# Designing a minibinder for an ATP synthase delta/epsilon subunit

The target is the ATP synthase F1 complex delta/epsilon subunit N-terminal domain-containing protein from the Patescibacteria group.

Target sequence: MAVQNTFHLVVASVGEKRFDGPAVSVTFPGTDGELTVLAHHEPFVTTLKAGTITIRGGEDGAKNIPIEGGVLEVSGNRAVVLL

Starting binder: MSEEKKALEAAIEASFRILERLADIAEKIDNSPNPNSDDNIEMLRLIVSRFERIMRDLESRKERIGTKLSRKFIKEARRKLKRVYDLKEKFKRQ

The predicted pose of the binder on its target:
């Protein structure tokens, strides 16, 4: 596993976790525009709109998770998305 | 309205929008086939934790949040938090 600059991402929807693992970069469909999070990003909370979460740095290359909206919180080298 | 006051009101509105989304997610759990699953209970706990943090931040700015609009948002946010607490207790007891 490449571990240079990773952070922990959790994407949880009602009834299941859609992702739980390390990421190098993740691009989110923020309500104010597309945003990309890397390791050690400063803390923030925002809302997400319909679109796709793109996760890079996993074992199988980029992963895409379609969503209809949610809340993203970044802090402590972690990102948690609640759908 | 001064630039400082406009910025404060924008921050309050942004915070309320986050609280609305958290409450909507909590209602989706209530409407799901198995709302008391371990995953959904954990999700409710996370929603409550984030809701409380945002509320503490809004309340810590109380003196600067003295407008009628700000008081209305905070009142509604407290109503939503009560609903989220009620849902958490409801599913904890099943």
């Amino acid at each position: 596993m490449a571990v240079q600059n990773t952070f922990h991402l959790v994407v949880a929807s009602v009834g299941e976790k859609r992702f739980d693992g390390p990421a190098v970069s993740v691009t989110f469909p923020g309500t104010d525009g597309e945003l990309t999070v890397l390791a050690h990003h400063e803390p923030f909370v925002t809302t997400l709109k319909a679109g796709t979460i793109t996760i890079r740095g996993g074992e199988d290359g980029a992963k895409n998770i379609p969503i209809e909206g949610g809340v993203l919180e970044v802090s402590g080298n972690r990102a948690v998305v609640l759908l | 309205m001064s630039e400082e006051k406009k910025a404060l009101e924008a921050a309050i509105e942004a915070s309320f929008r986050i609280l609305e989304r958290l409450a909507d997610i909590a209602e989706k759990i209530d409407n799901s086939p198995n709302p008391n699953s371990d995953d959904n209970i954990e999700m409710l706990r996370l929603i409550v934790s984030r809701f409380e943090r945002i509320m503490r931040d809004l309340e810590s700015r109380k003196e600067r949040i003295g407008t009628k609009l700000s008081r209305k948002f905070i009142k509604e946010a407290r109503r939503k938090l009560k609903r989220v607490y009620d849902l958490k207790e409801k599913f904890k007891r099943q």

Every structure and binding outcome here is a computed prediction, not a measurement.

## The binder's first two helices

The first candidate has isoleucine in place of Arg21, tyrosine in place of Ile29, isoleucine in place of Ser32 and glutamine in place of Arg50. In the starting design, the first parent, Arg21 hydrogen-bonds to the target's backbone at Leu48 and Gly70, while Arg50 forms a salt bridge with its Glu73. Ile29 rests on the target's Val14, which Ser32 grazes. The predicted effect is strongly negative. No reliable binding arrangement emerges, so the blame cannot be divided among the edits.

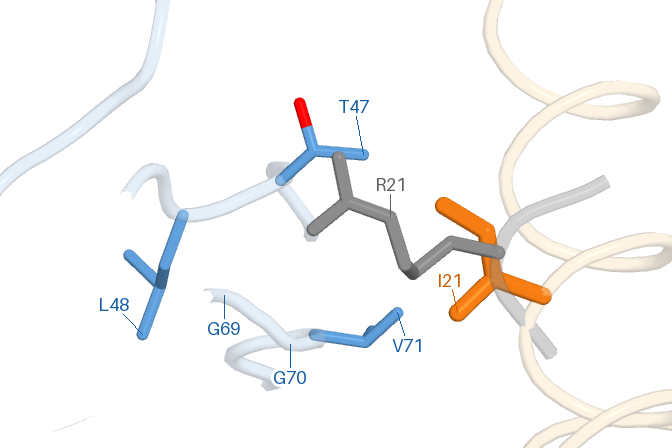
Isoleucine in place of Arg21 near the target's Leu48, Gly70 and Val71, with the old side chain gray, the new one orange and target residues blue. Only one of the repeated predictions is pictured each time, with dashes for its possible hydrogen bonds; a bond that most other predictions lack is treated as absent in the text.

Next comes threonine in place of Ile54, a second-helix residue with no lasting target contact. This candidate outperforms the parent in silico and replaces it. Threonine makes no steady contact either, so the contacts do not explain the gain; a smaller, more polar residue may change how the helices settle.

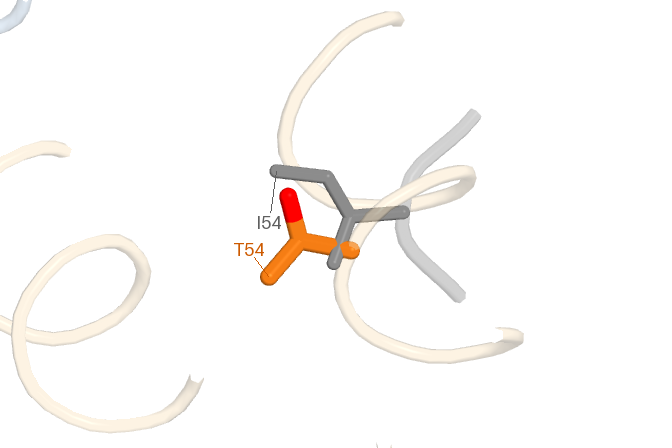
Threonine in place of Ile54, with no target residue close enough to draw.

The following candidate combines glutamine in place of Arg17, serine in place of Ile25, glutamate in place of Asn40 and tyrosine in place of Arg53. Ile25 packs against the target's Leu82 and Leu83, and Asn40 hydrogen-bonds to its Gly15 backbone. The arginines now only skim the target, Arg17 around Thr47 and Arg53 at Glu73. The set is computed to be highly unfavorable, and no dependable complex appears. Losing the hydrophobic bulk of Ile25 is one plausible cause.

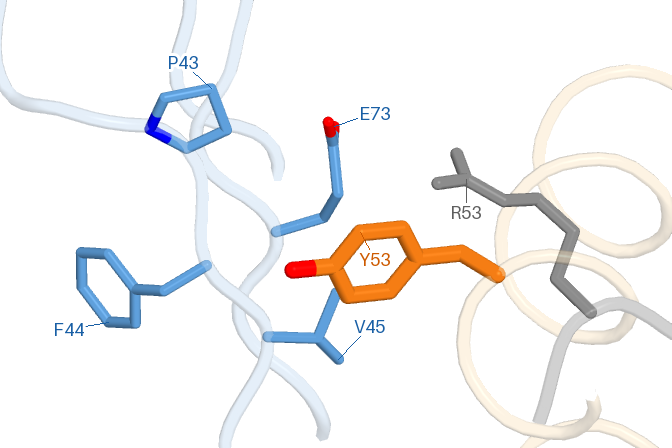
Tyrosine in place of Arg53, beside the target's Phe44, Val45 and Glu73.

## The target's Val71 and Leu82

Another candidate carries lysine in place of Arg17, methionine in place of Leu22, arginine in place of Ile25 and aspartate in place of Arg50. Arg17 is peripheral, but Leu22 sits on the target's Val71, Ile25 on its terminal leucines, and Arg50 on its Val45 and Glu73. These edits are expected to hurt badly. The binder's placement is uncertain, though the chemistry suggests two problems: a charge brought to a hydrophobic patch, and an acid facing another acid.

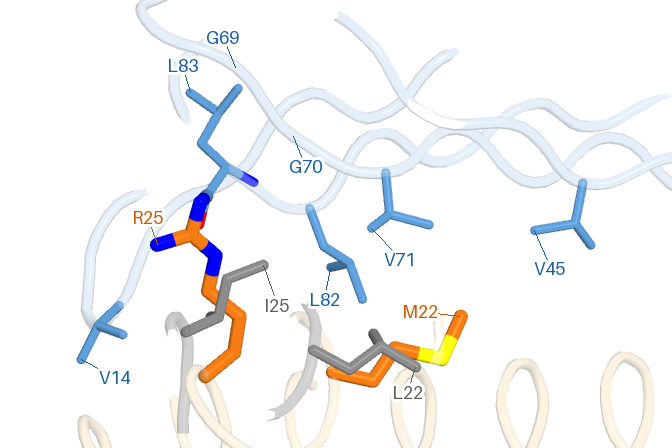
Arginine in place of Ile25 and methionine in place of Leu22, near the target's Val71, Leu82 and Leu83.

Methionine in place of Leu22 returns, with glutamate in place of Ile25, phenylalanine in place of Ser32 and methionine in place of Asn40. The original residues meet the target's Val71, terminal leucines, Val14 and Gly15, respectively. The candidate underperforms severely in silico and has no trustworthy docked position. Burying glutamate against leucines would be costly, and methionine cannot reproduce asparagine's hydrogen bond, but neither edit is isolated.

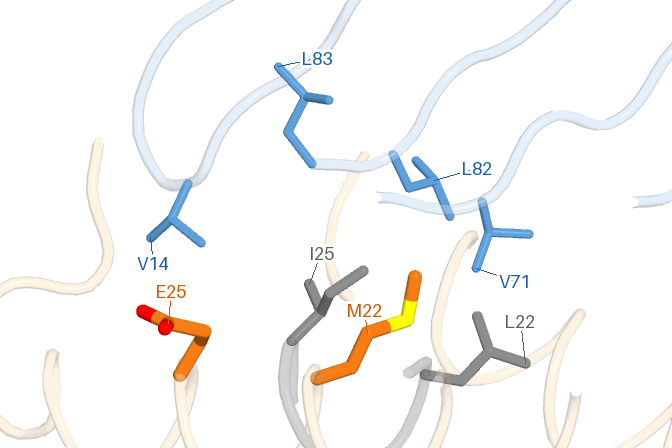
Methionine in place of Leu22 and glutamate in place of Ile25, overlaid on the parent's pose near the target's Val71, Leu82 and Leu83.

## The target's Glu73 and the backbone around Val14

A single edit follows, lysine in place of Arg50, whose side chain lies across the target's Val45 and pairs with its Glu73. The predicted effect is negative, and large. Lysine keeps the salt bridge but loses the Val45 contact. Charge alone is evidently insufficient here, and packing against the valine may matter more.

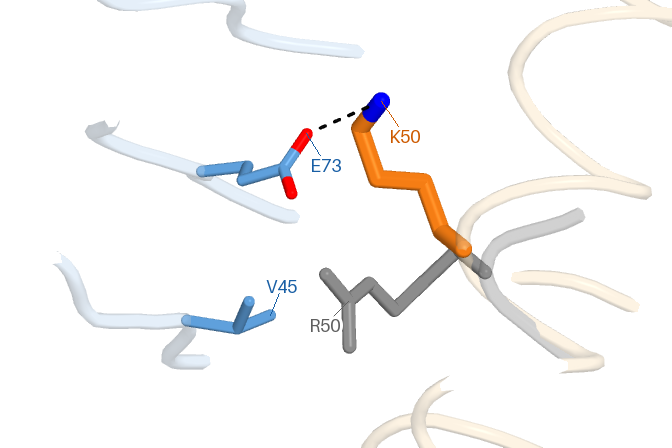
Lysine in place of Arg50, with the target's Val45 and Glu73.

The next candidate has glutamate in place of Arg21 and glutamine in place of Met43. Arg21 covers the target's Gly69 to Val71 and bonds to the backbone of Leu48 and Gly70; Met43 lies against its Ser13, Val14 and Leu82. The pair is computed to be unfavorable. Glu21 loses the Leu48 bond. Gln43 hydrogen-bonds to the target's Ala12 and Leu83 backbone but gives up methionine's packing, and the binder's Lys28 leaves Val14. The new bonds probably fail to repay the lost contacts.

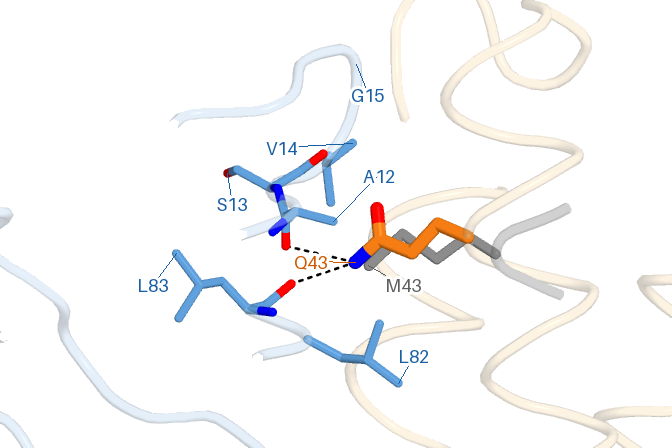
Glutamine in place of Met43, among the target's Ala12, Ser13, Val14, Leu82 and Leu83.

Glutamate in place of Arg21 is then paired with asparagine in place of Leu22, changing two neighbors that both touch the target's Val71. This is expected to hurt greatly. Unlike the previous candidate, it yields no credible complex, which casts suspicion on the polar residue at 22, alone or together with the glutamate.

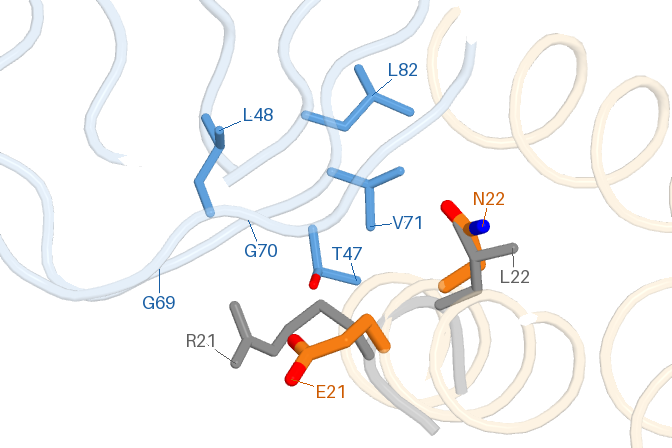
Glutamate in place of Arg21 and asparagine in place of Leu22, near the target's Gly70 and Val71.

Tyrosine in place of Met43 puts a ring against the target's Ser13, Val14 and Leu82. The candidate underperforms in silico. Tyrosine keeps those contacts and, like glutamine, adds backbone hydrogen bonds to the target's Ala12 and Leu83. The contacts offer no clear reason for the loss, though the large ring may fit awkwardly.

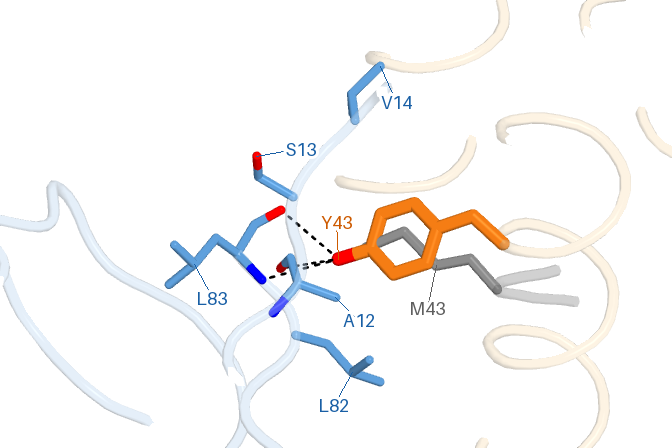
Tyrosine in place of Met43, with the target's Ala12 to Val14, Leu82 and Leu83.

## The target's strands at Val45 and Val71

Methionine in place of Ile47 now accompanies lysine in place of Arg50. Ile47 only brushes the target's Leu82, while Arg50 engages its Val45 and Glu73. The combination is computed to be very unfavorable. The binder shifts, bringing Met47 onto the target's Val45 to Thr47 and Lys50 onto its Val71, Leu82 and Leu83, away from Glu73. Lysine alone already fares poorly, so methionine need not be the cause.

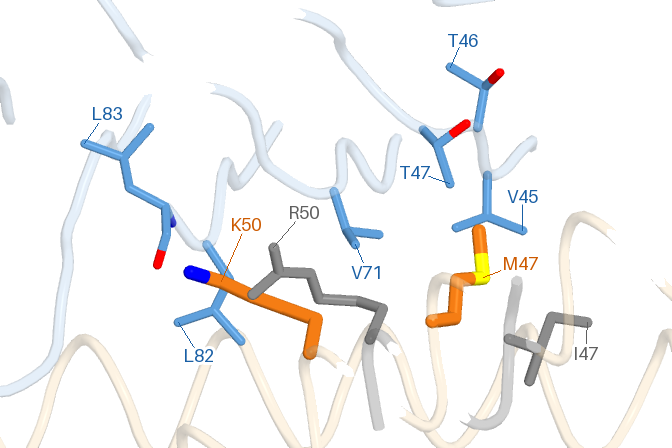
Lysine in place of Arg50 and methionine in place of Ile47, with the parent laid onto the new pose near the target's Val45, Thr47, Val71 and Leu82.

The next edits are valine in place of Ile18, methionine in place of Ile41, leucine in place of Met55 and histidine in place of Lys88. Only Ile18 steadily touches the target, at Val45 and Thr47. The predicted effect is negative. Val18 keeps Val45 and trades Thr47 for Thr46. The other new residues stay off the interface, but could be acting through the binder's fold.

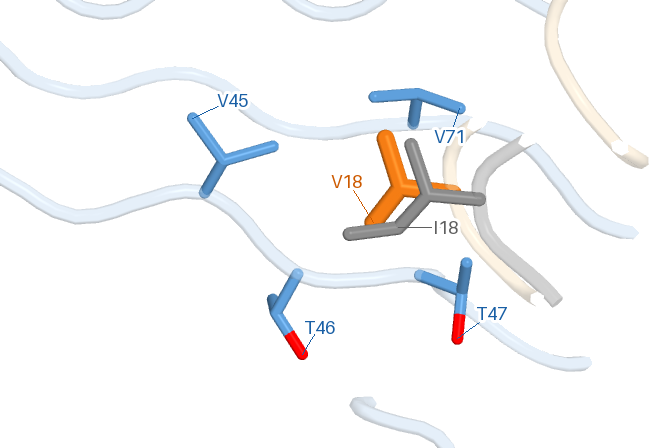
Valine in place of Ile18, against the target's Val45, Thr46 and Thr47.

Tyrosine in place of Leu22, valine in place of Ile25, lysine in place of Asn40 and lysine in place of Arg53 come together. The first three positions hold the target's Val71, terminal leucines and Gly15 backbone, while Arg53 grazes its Glu73. The candidate underperforms by a wide margin in silico, without a convincing bound position. Enlarging one hydrophobic residue while shrinking its neighbor may spoil the fit, as may losing the Asn40 bond.

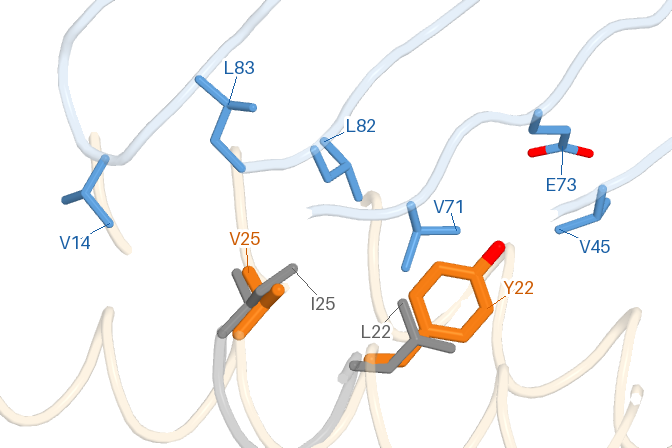
Tyrosine in place of Leu22 and valine in place of Ile25, near the target's Val71, Leu82 and Leu83.

Valine in place of Arg50 arrives with alanine in place of Lys62. Arg50 supplies Val45 packing and the Glu73 salt bridge on the target, whereas Lys62 has no stable contact. The pair is computed to be favorable and becomes the parent. Val50 touches both target residues without a salt bridge. The binder's Arg53 also reaches Val45, its Asp39 meets the target's Glu16, and its Arg45 nears the like-charged Arg78 of the target. Arginine and valine both cover Val45 where lysine does not, suggesting that packing outweighs charge, although Ala62 may share the credit.

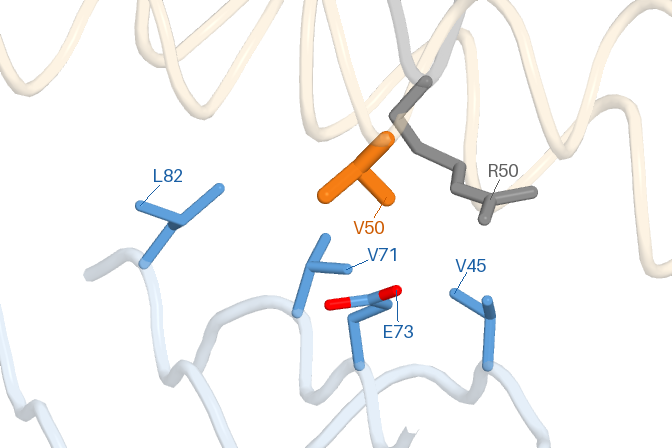
Valine in place of Arg50, with the target's Val45, Val71, Glu73 and Leu82.

## From the target's Val14 across to Thr47

The following candidate has asparagine in place of Leu22, which rests on the target's Val71, and glutamine in place of Lys28, now only lightly touching its Val14 and Leu83. The predicted effect is sharply negative. Asn22 makes just glancing contact, the binder's Arg21 loses its backbone hydrogen bonds, and its Arg53 leaves the target's Val45. Leucine's close fit probably helps seat the first helix.

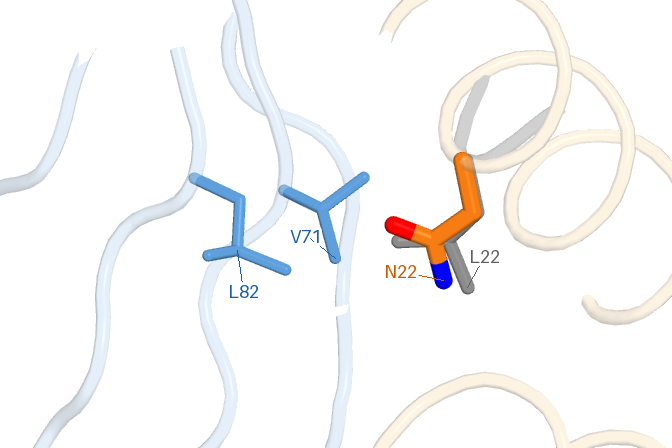
Asparagine in place of Leu22, beside the target's Val71 and Leu82.

Next are arginine in place of Ala7, alanine in place of Lys28, histidine in place of Met43 and leucine in place of Phe91. Met43 packs on the target's Ala12 to Val14 and Leu82, Lys28 is marginal, and the other two lie off the interface. The set is expected to help, and all four edits pass into the parent. His43 retains methionine's contacts and hydrogen-bonds to the target's Ser13 backbone. The binder's Ile18 gains Val71, its Val50 gains Leu82, and its Arg45 moves away from the target's Arg78. Histidine may combine packing and polarity in a better size than tyrosine, but its contribution is not isolated.

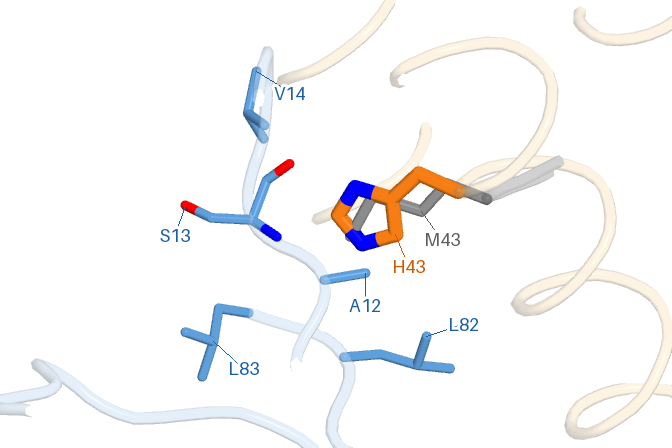
Histidine in place of Met43, among the target's Ala12, Ser13, Val14 and Leu82.

Phenylalanine in place of Ile25, glutamate in place of Ile29, serine in place of Asn40 and aspartate in place of His43 change the residues covering the target's Ala12 to Gly15 and terminal leucines. The result is computed to be strongly unfavorable, with no reliable complex. Placing two acids around the target's hydrophobic Val14 is one likely problem.

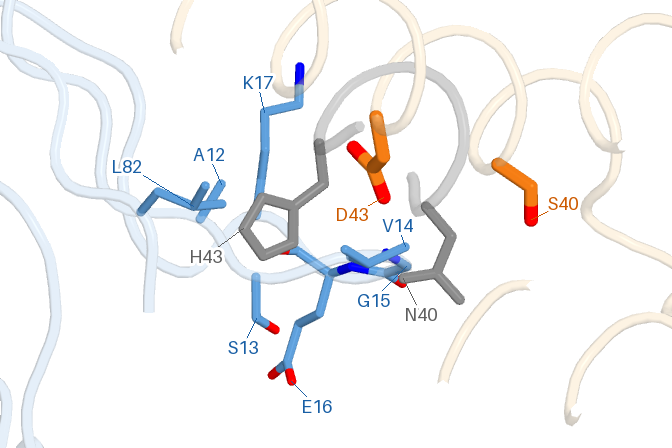
Aspartate in place of His43 and serine in place of Asn40, near the target's Ser13, Val14, Gly15 and Leu82.

Valine in place of Ile18 reappears, with proline in place of Asp38. Ile18 spans the target's Val45 to Thr47 and Val71, while Asp38 has no steady contact. The predicted effect is neutral, and the parent stays. Val18 loses Thr47 but keeps the rest, and Pro38 remains off the interface. Valine's earlier loss may therefore owe more to the edits that accompanied it.

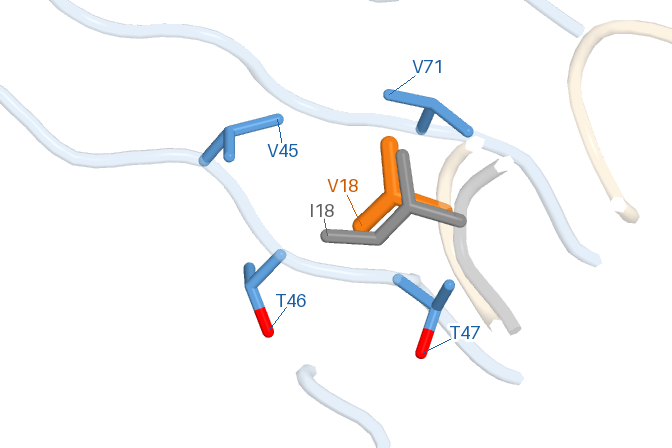
Valine in place of Ile18, with the target's Val45 to Thr47 and Val71.

## The interface as a whole

The best design carries Arg7, Ala28, His43, Val50, Thr54, Ala62 and Leu91. It far outperforms the starting design in silico, with a confidently predicted interface.

Final binder: MSEEKKRLEAAIEASFRILERLADIAEAIDNSPNPNSDDNIEHLRLIVSVFERTMRDLESRAERIGTKLSRKFIKEARRKLKRVYDLKEKLKRQ

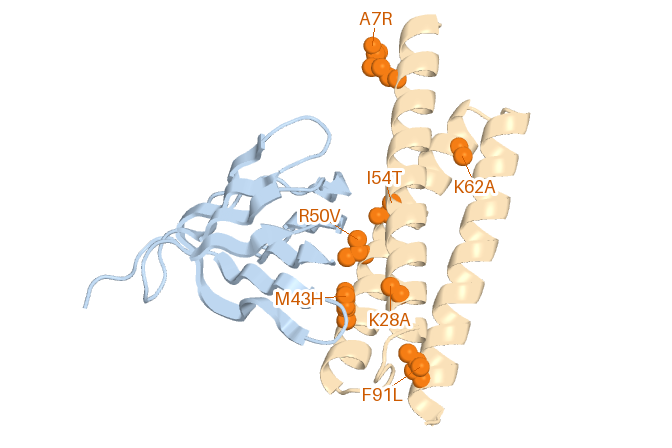
The final complex, with the target pale blue, the binder pale orange and side chains that differ from the start as orange spheres.

The predictions favor aliphatic side chains over the target's hydrophobic surface: isoleucine or valine at binder position 18 on Val45 and Val71, Leu22 on Val71, Ile25 on Leu82 and Leu83, Ile29 on Val14, and Leu46 on Leu82. At position 50 they favor compact valine, with the binder's Arg53 supplying the salt bridge to the target's Glu73.

They also favor polar groups that meet the target's backbone while the packing stays intact. The binder's His43 bonds to Ser13, Asn40 to Gly15 and Arg53 to Val74. Its Arg21 lies over the target's Gly70 and Val71, though without steady hydrogen bonds in the final model.

The predictions argue most directly against lysine at binder position 50 and tyrosine at 43. They also disfavor polar or charged residues at 22, 25 and 29, acids at 21 and 43, and replacing Asn40, although that evidence comes only from combined edits. An added hydrogen bond or a preserved charge is not, by itself, enough to improve predicted binding.